Biochemist: The target is a DUF2380 domain-containing protein from an unclassified Clostridium, possibly just one domain of it: MIDSTGEIHHGLPEEFKDWFATKGLDVNSPEYFFDLPEDIHRLKIGDGIHTNNSPLGKTWNTVWAKYIRDNGGATSEQILEKLKEMANTCDITKYRAVKK

The starting binder is a nanobody, numbered sequentially rather than by an antibody scheme: QVQLQESGGGLVQAGGSLRLSCTYSGQNSYVLNVGWFRQAPGKERETVATINLVDGSTQYADAVKGRFTISRDNAKDTVYLEMNSLKPEDTAVYYCASSNSLKPNPRYTNWGQGTQVTVSS

A model of the two together, with the target as the first chain:
Amino acid sequence: MIDSTGEIHHGLPEEFKDWFATKGLDVNSPEYFFDLPEDIHRLKIGDGIHTNNSPLGKTWNTVWAKYIRDNGGATSEQILEKLKEMANTCDITKYRAVKK
Amino acid sequence: QVQLQESGGGLVQAGGSLRLSCTYSGQNSYVLNVGWFRQAPGKERETVATINLVDGSTQYADAVKGRFTISRDNAKDTVYLEMNSLKPEDTAVYYCASSNSLKPNPRYTNWGQGTQVTVSS
């Protein structure tokens, strides 16, 4: 059970859930969520279609769409490495909803 | 917003060949399926060929199988339609359209302006 005090950000976007499922990844698993303060969510992630000022230079979903297009054969391990890379770039690793 | 630009249309004699290009772009936009469609005067728009940009799978209308080839270059954000053995009945405006869906038969929501292909007998 996640006890959220911010906005939940899906690290693996629901928009691509069918593709992630072919890799054995459930996009709704809390281990892939980030519990982001509202200002972090809007300014650093570029979540949704409305911002390109994130540290990624594109919205979160746009970065994933390009990855999926170019890496259709990726393994689950490679996908999770990509997620880790994106989170580090946005400095949001500390906001993982599930602590290890 | 996805923006699509077709090019390569023109006038060609029957039996000839043309290659159409569709370049897609847009800030914070993405393309996962592309289709070529055509519409001749007085006729309904019809699907010519489609390609999934993730796995490369293609579909073709029966009327163009063996003559037309759809292909992609993801690095250039471009999809091509190679049209060989052209017939006068291939005369139409050809449209490129895109979808941000990975589904096999997606809804195409973004359309180019079209490029005229005219095949003379």

Where do they meet?

Structural biologist: Around the target's helical residues W19, T62, A65, I68 and R69 and its loop residues E15, F16, N52 and T59. The nanobody uses all three CDRs and some framework. Every structure and outcome here is a computed prediction, not an assay result.

Biochemist: Each variant is compared with the reference, the best design so far. What does V54I do in the binder's CDR2?

Structural biologist: It is predicted to destabilize the complex greatly. V54 rests against target I68, and with isoleucine the binder has no reliable placement. The extra carbon may crowd a snug fit.

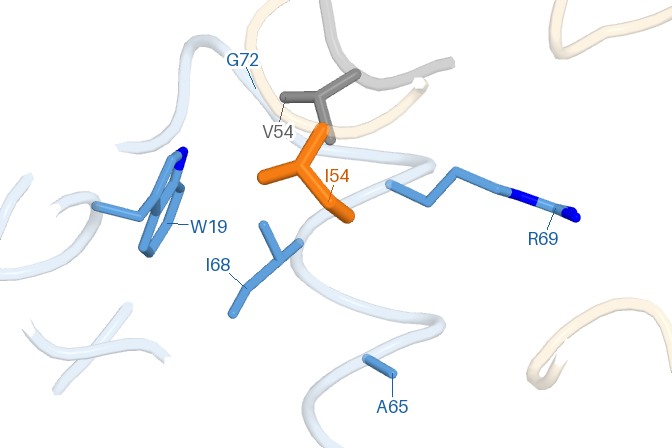
V54I near target W19, I68 and R69, with the old side chain gray, the new one orange and target residues blue. In every panel, a dashed line is a polar contact in that particular model; only those that persist from model to model count as bonds in the text.

Biochemist: And Y30L, in CDR1?

Structural biologist: The modelled interaction gets much weaker. Y30 hydrogen-bonds to target E15 and lies against F16, T62 and A65. Leucine's position is uncertain, but it has neither the hydroxyl nor the broad ring, and both may matter.

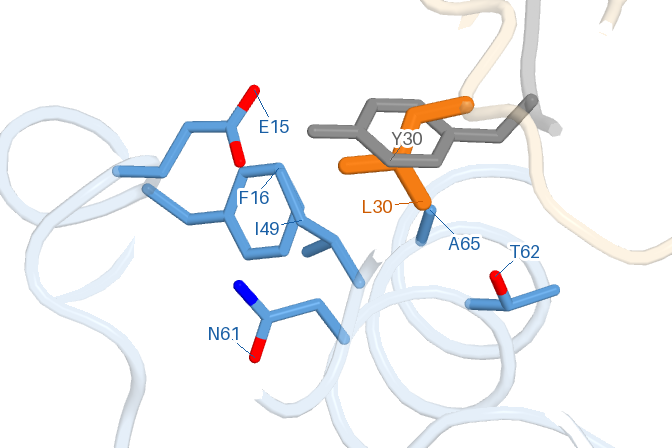
Y30L beside target E15, F16, T62 and A65.

Biochemist: What about L102F in CDR3?

Structural biologist: That variant is less likely to bind, by the model. L102 leans on target W19. Phenylalanine might seem a natural partner for tryptophan, but no dependable arrangement emerges; perhaps the rigid ring fits less easily.

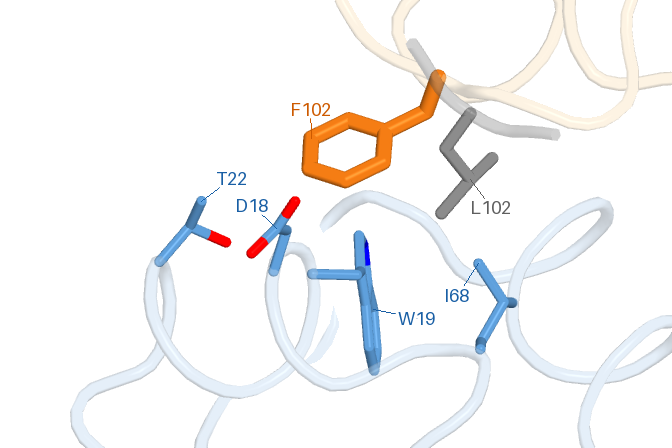
L102F near target D18, W19 and I68.

Biochemist: Back in CDR2, how does L53D fare?

Structural biologist: It is predicted to destabilize the complex. L53 lies against target R69. Aspartate could in principle pair with that charge, but the docking becomes uncertain. Arginine also offers a hydrocarbon stem, which may suit leucine better.

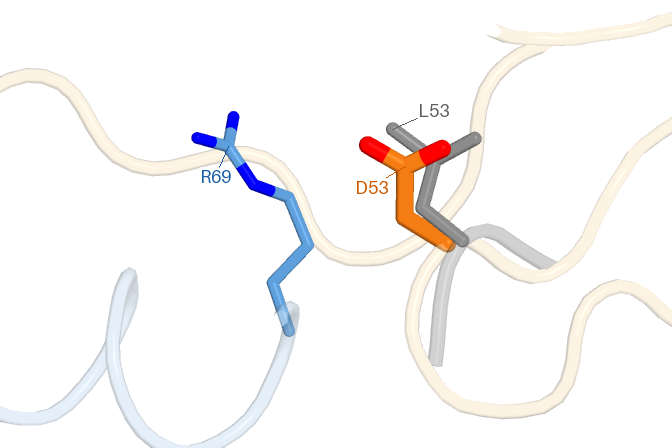
L53D beside target R69.

Biochemist: Suppose CDR1 takes N28S/Y30H.

Structural biologist: The modelled interaction weakens sharply. N28 touches target T59 and hydrogen-bonds to the backbone there and at T51. Serine is shorter, and histidine lacks tyrosine's reach toward E15. Without a trustworthy structure, I cannot divide the blame.

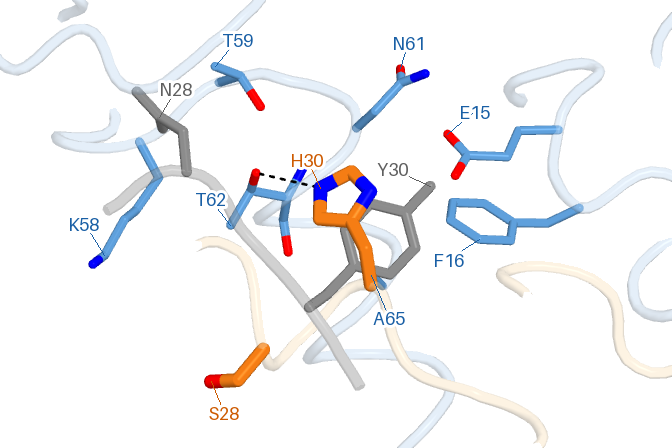
N28S/Y30H near target E15, F16, T59 and T62.

Biochemist: And N28D alone?

Structural biologist: Binding is less likely, by the model, and the geometry is unresolved. Aspartate keeps asparagine's shape but adds a charge and cannot donate a side-chain hydrogen bond, which may make it a poorer partner for that target loop.

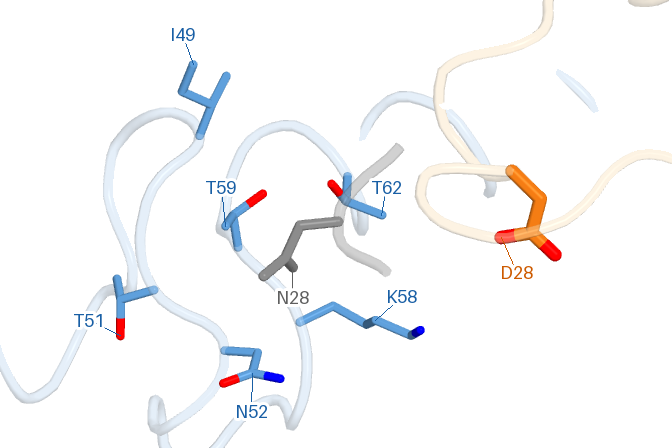
N28D laid onto the reference pose, near target T51, N52 and T59.

Biochemist: What happens with N28H/Y30V?

Structural biologist: The pair is predicted to destabilize the complex severely. No clear binding mode remains. Histidine is bulkier than the amide beside target T59, and valine cannot hydrogen-bond to E15. Either could be responsible.

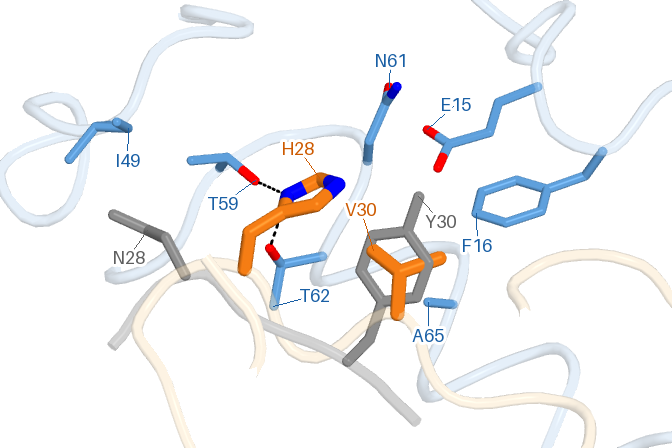
N28H/Y30V near target E15, F16, T59 and T62.

Biochemist: How about Q27K/N28L, also in CDR1?

Structural biologist: That variant is far less likely to bind, by the model, and cannot be placed reliably. Q27 hydrogen-bonds to target N52, so these mutations replace neighbouring hydrogen-bonding amides with a charge and a hydrocarbon. Their separate effects are unknown.

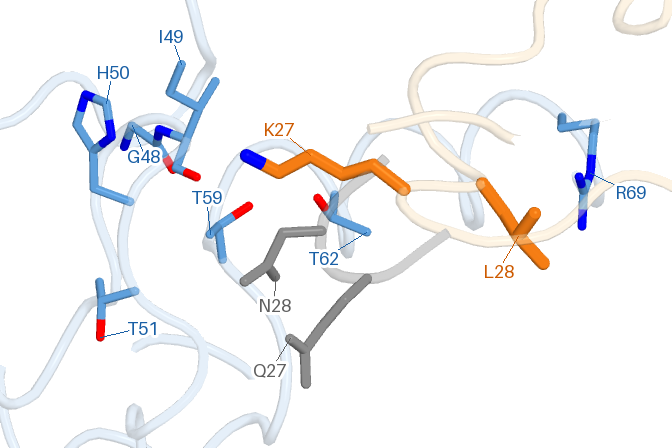
Q27K/N28L laid onto the reference pose, near target T51 and T59.

Biochemist: What does V54K give?

Structural biologist: A much weaker modelled interaction, with no settled orientation. Lysine replaces the compact partner of target I68 with a long, charged chain. Together with V54I, this suggests little tolerance for anything larger than valine.

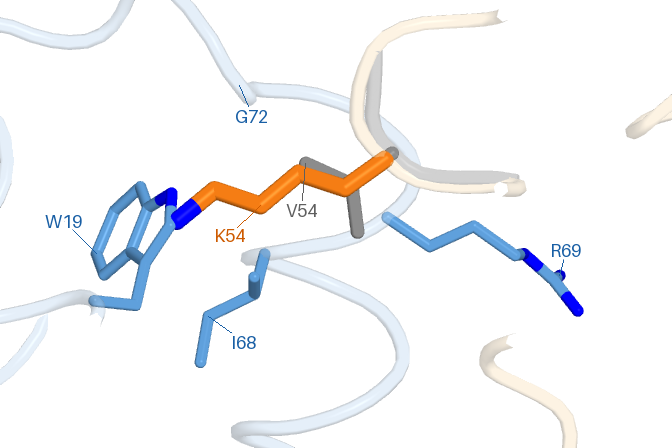
V54K laid onto the reference pose, near target W19, I68 and R69.

Biochemist: And Y30L/L32I in CDR1?

Structural biologist: It is predicted to destabilize the complex, though less than Y30L alone. The tyrosine is gone again, and L32, which touches target F16, is reshaped. The structure is too uncertain to explain the milder loss.

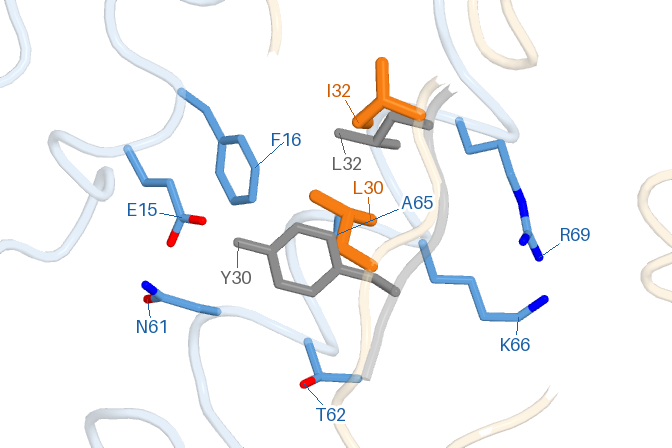
Y30L/L32I laid onto the reference pose, near target E15, F16 and A65.

Biochemist: What about N28Y/Y30M?

Structural biologist: The modelled interaction gets weaker. Methionine cannot reproduce Y30's bond to target E15, and a ring may be bulky for N28's spot by T59. Both are guesses, since the docking is unreliable.

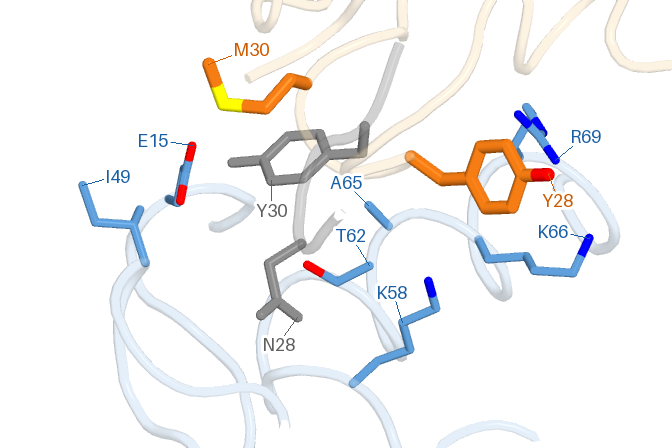
N28Y/Y30M laid onto the reference pose, near target E15, T62 and A65.

Biochemist: How does L53Q compare?

Structural biologist: It is much less likely to bind, by the model, and finds no convincing placement. As with aspartate, a polar group replaces leucine against target R69, suggesting that this contact depends on nonpolar surface.

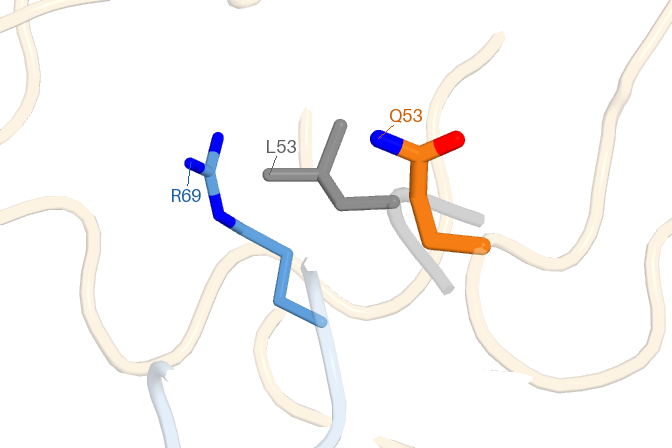
L53Q beside target R69.

Biochemist: Then S29Y/L102F, across CDR1 and CDR3?

Structural biologist: The combination is predicted to destabilize the complex. S29 only grazes target T62, and where either new ring would sit is unclear. Tyrosine evidently does not rescue the swap beside W19.

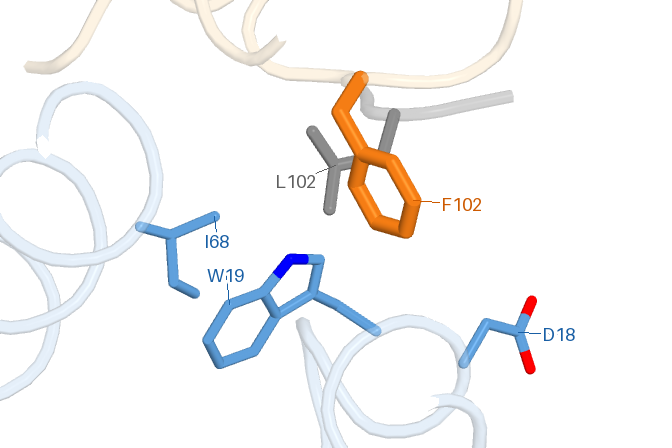
The L102F mutation of this variant, near target D18, W19 and I68.

Biochemist: What does L32F do?

Structural biologist: The modelled interaction gets much stronger. Leucine touches only target F16, whereas phenylalanine also reaches A65, I68 and R69, apparently filling the space between loop and helix. Hydrogen bonds appear elsewhere too: binder Y24 to target R69, binder N28 to target N52, and binder N74 to target D70. The ring may seat the whole nanobody better. This becomes the reference.

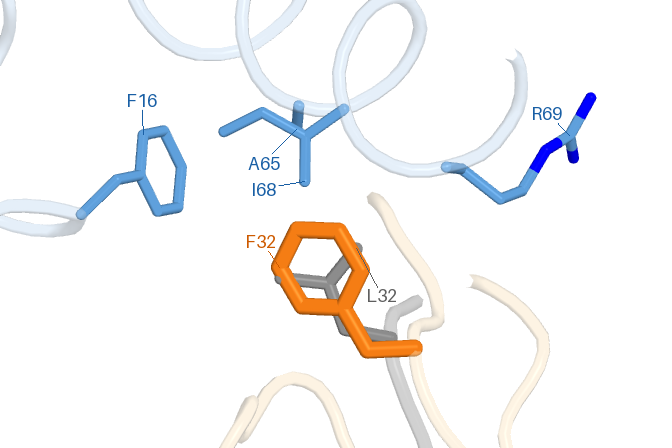
L32F among target F16, A65, I68 and R69.

Biochemist: And N28D on that background?

Structural biologist: It is again less likely to bind, by the model. N28 hydrogen-bonds to target N52 and the T59 backbone and rests on T59, while aspartate merely brushes N52 and T62. That supports a preference for the neutral amide.

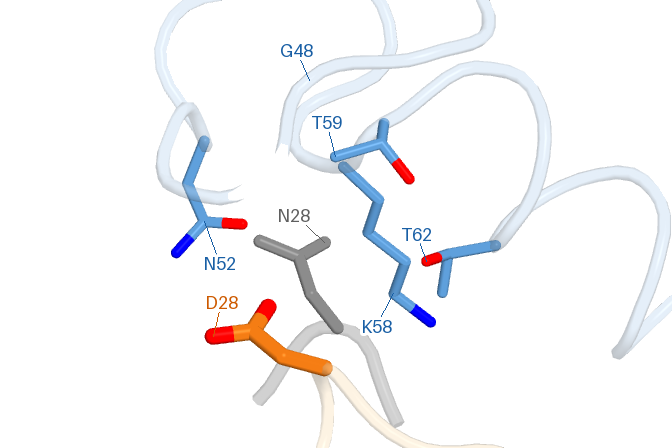
N28D near target N52, T59 and T62.

Biochemist: What about S29I/N33H, both in CDR1?

Structural biologist: The pair is predicted to stabilize the complex, and it becomes the reference. The contacts do not explain why. Isoleucine, like serine, only skims target T62, neither residue at 33 holds a steady target contact, and binder N28 loses its bond to target N52. An effect on loop shape is possible, but neither mutation can be credited alone.

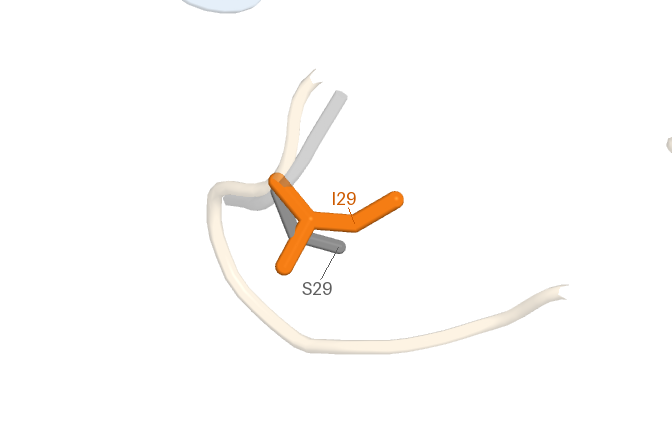
The S29I mutation, with no target residue close enough to be drawn.

Biochemist: How does Y30N/L53I fare?

Structural biologist: The modelled interaction becomes far weaker, with no dependable structure. Asparagine cannot cover Y30's span across target E15, F16, T62 and A65, and isoleucine branches differently from the leucine against R69. Earlier tyrosine replacements make position 30 a suspect, but both could contribute.

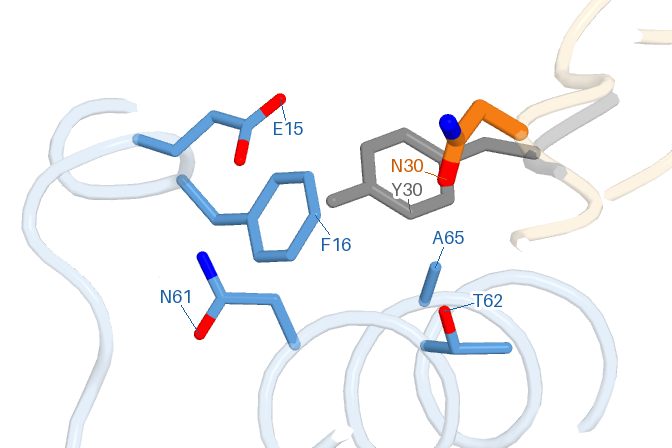
The Y30N mutation laid onto the reference pose, near target E15, F16, T62 and A65.

Biochemist: And N28D/I29A?

Structural biologist: That is predicted to destabilize the complex. N28 now rests on target T59 and hydrogen-bonds to T62; aspartate keeps only the bond. Alanine grazes T62 as isoleucine does, and binder Y24 loses its bond to target R69. The result matches N28D alone, though alanine may share responsibility.

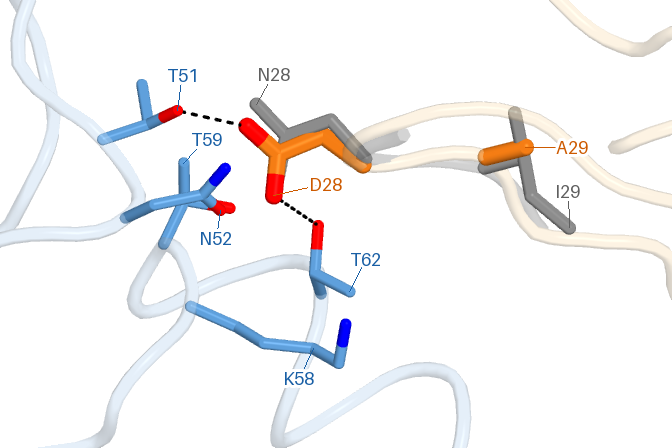
N28D/I29A near target N52, T59 and T62.

Biochemist: What happens with F32V?

Structural biologist: Binding is far less likely, by the model, and the placement becomes doubtful. Valine is probably too short to bridge target F16, A65, I68 and R69 as the ring does.

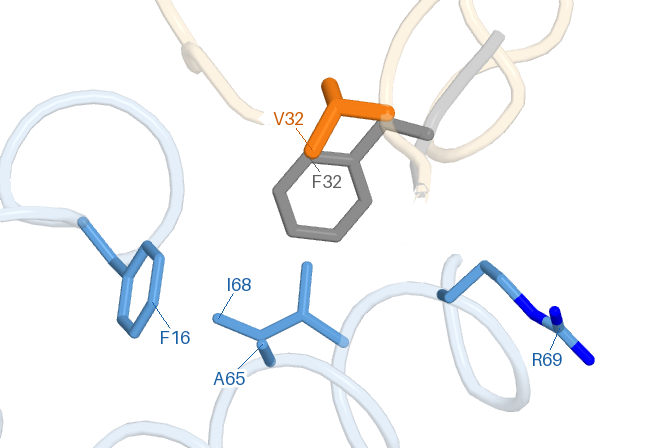
F32V among target F16, A65, I68 and R69.

Biochemist: Which design comes out best overall?

Structural biologist: The one carrying S29I/L32F/N33H, which is far more likely to bind than the start, by the model, though its interface is predicted with only moderate confidence: QVQLQESGGGLVQAGGSLRLSCTYSGQNIYVFHVGWFRQAPGKERETVATINLVDGSTQYADAVKGRFTISRDNAKDTVYLEMNSLKPEDTAVYYCASSNSLKPNPRYTNWGQGTQVTVSS

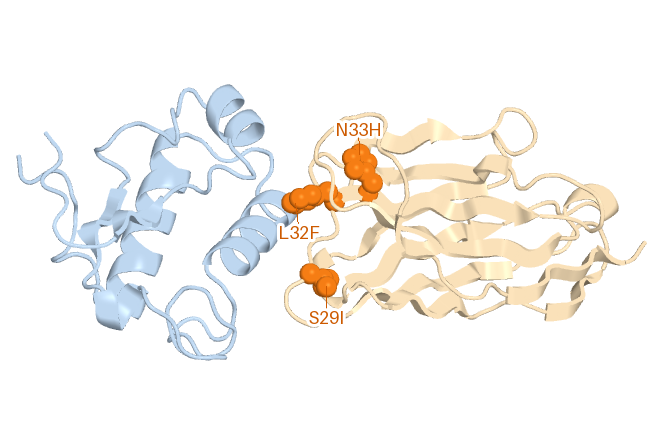
The final complex, with the target pale blue, the binder pale orange and side chains that differ from the start as orange spheres.

Biochemist: So what does this target want from a binder?

Structural biologist: The predictions favor two aromatics in CDR1: F32 bridging target F16 and the helix around A65, and Y30 covering a neighbouring patch while hydrogen-bonding to target E15. They favor a neutral amide at binder position 28, by target T59 and T62, and I29 with H33 as a pair, for unclear reasons.

Target R69 is a hub, with binder L53 against it, framework Y24 and N74 hydrogen-bonding to it, and framework D77 forming a salt bridge, although those framework positions are never varied. Aliphatic side chains suit the remaining spots: binder V54 on target I68, and binder L102, which ends up on target F16.

The predictions argue against replacing Y30, shrinking F32, an acid at 28, polar residues at 53, larger ones at 54 and phenylalanine at 102.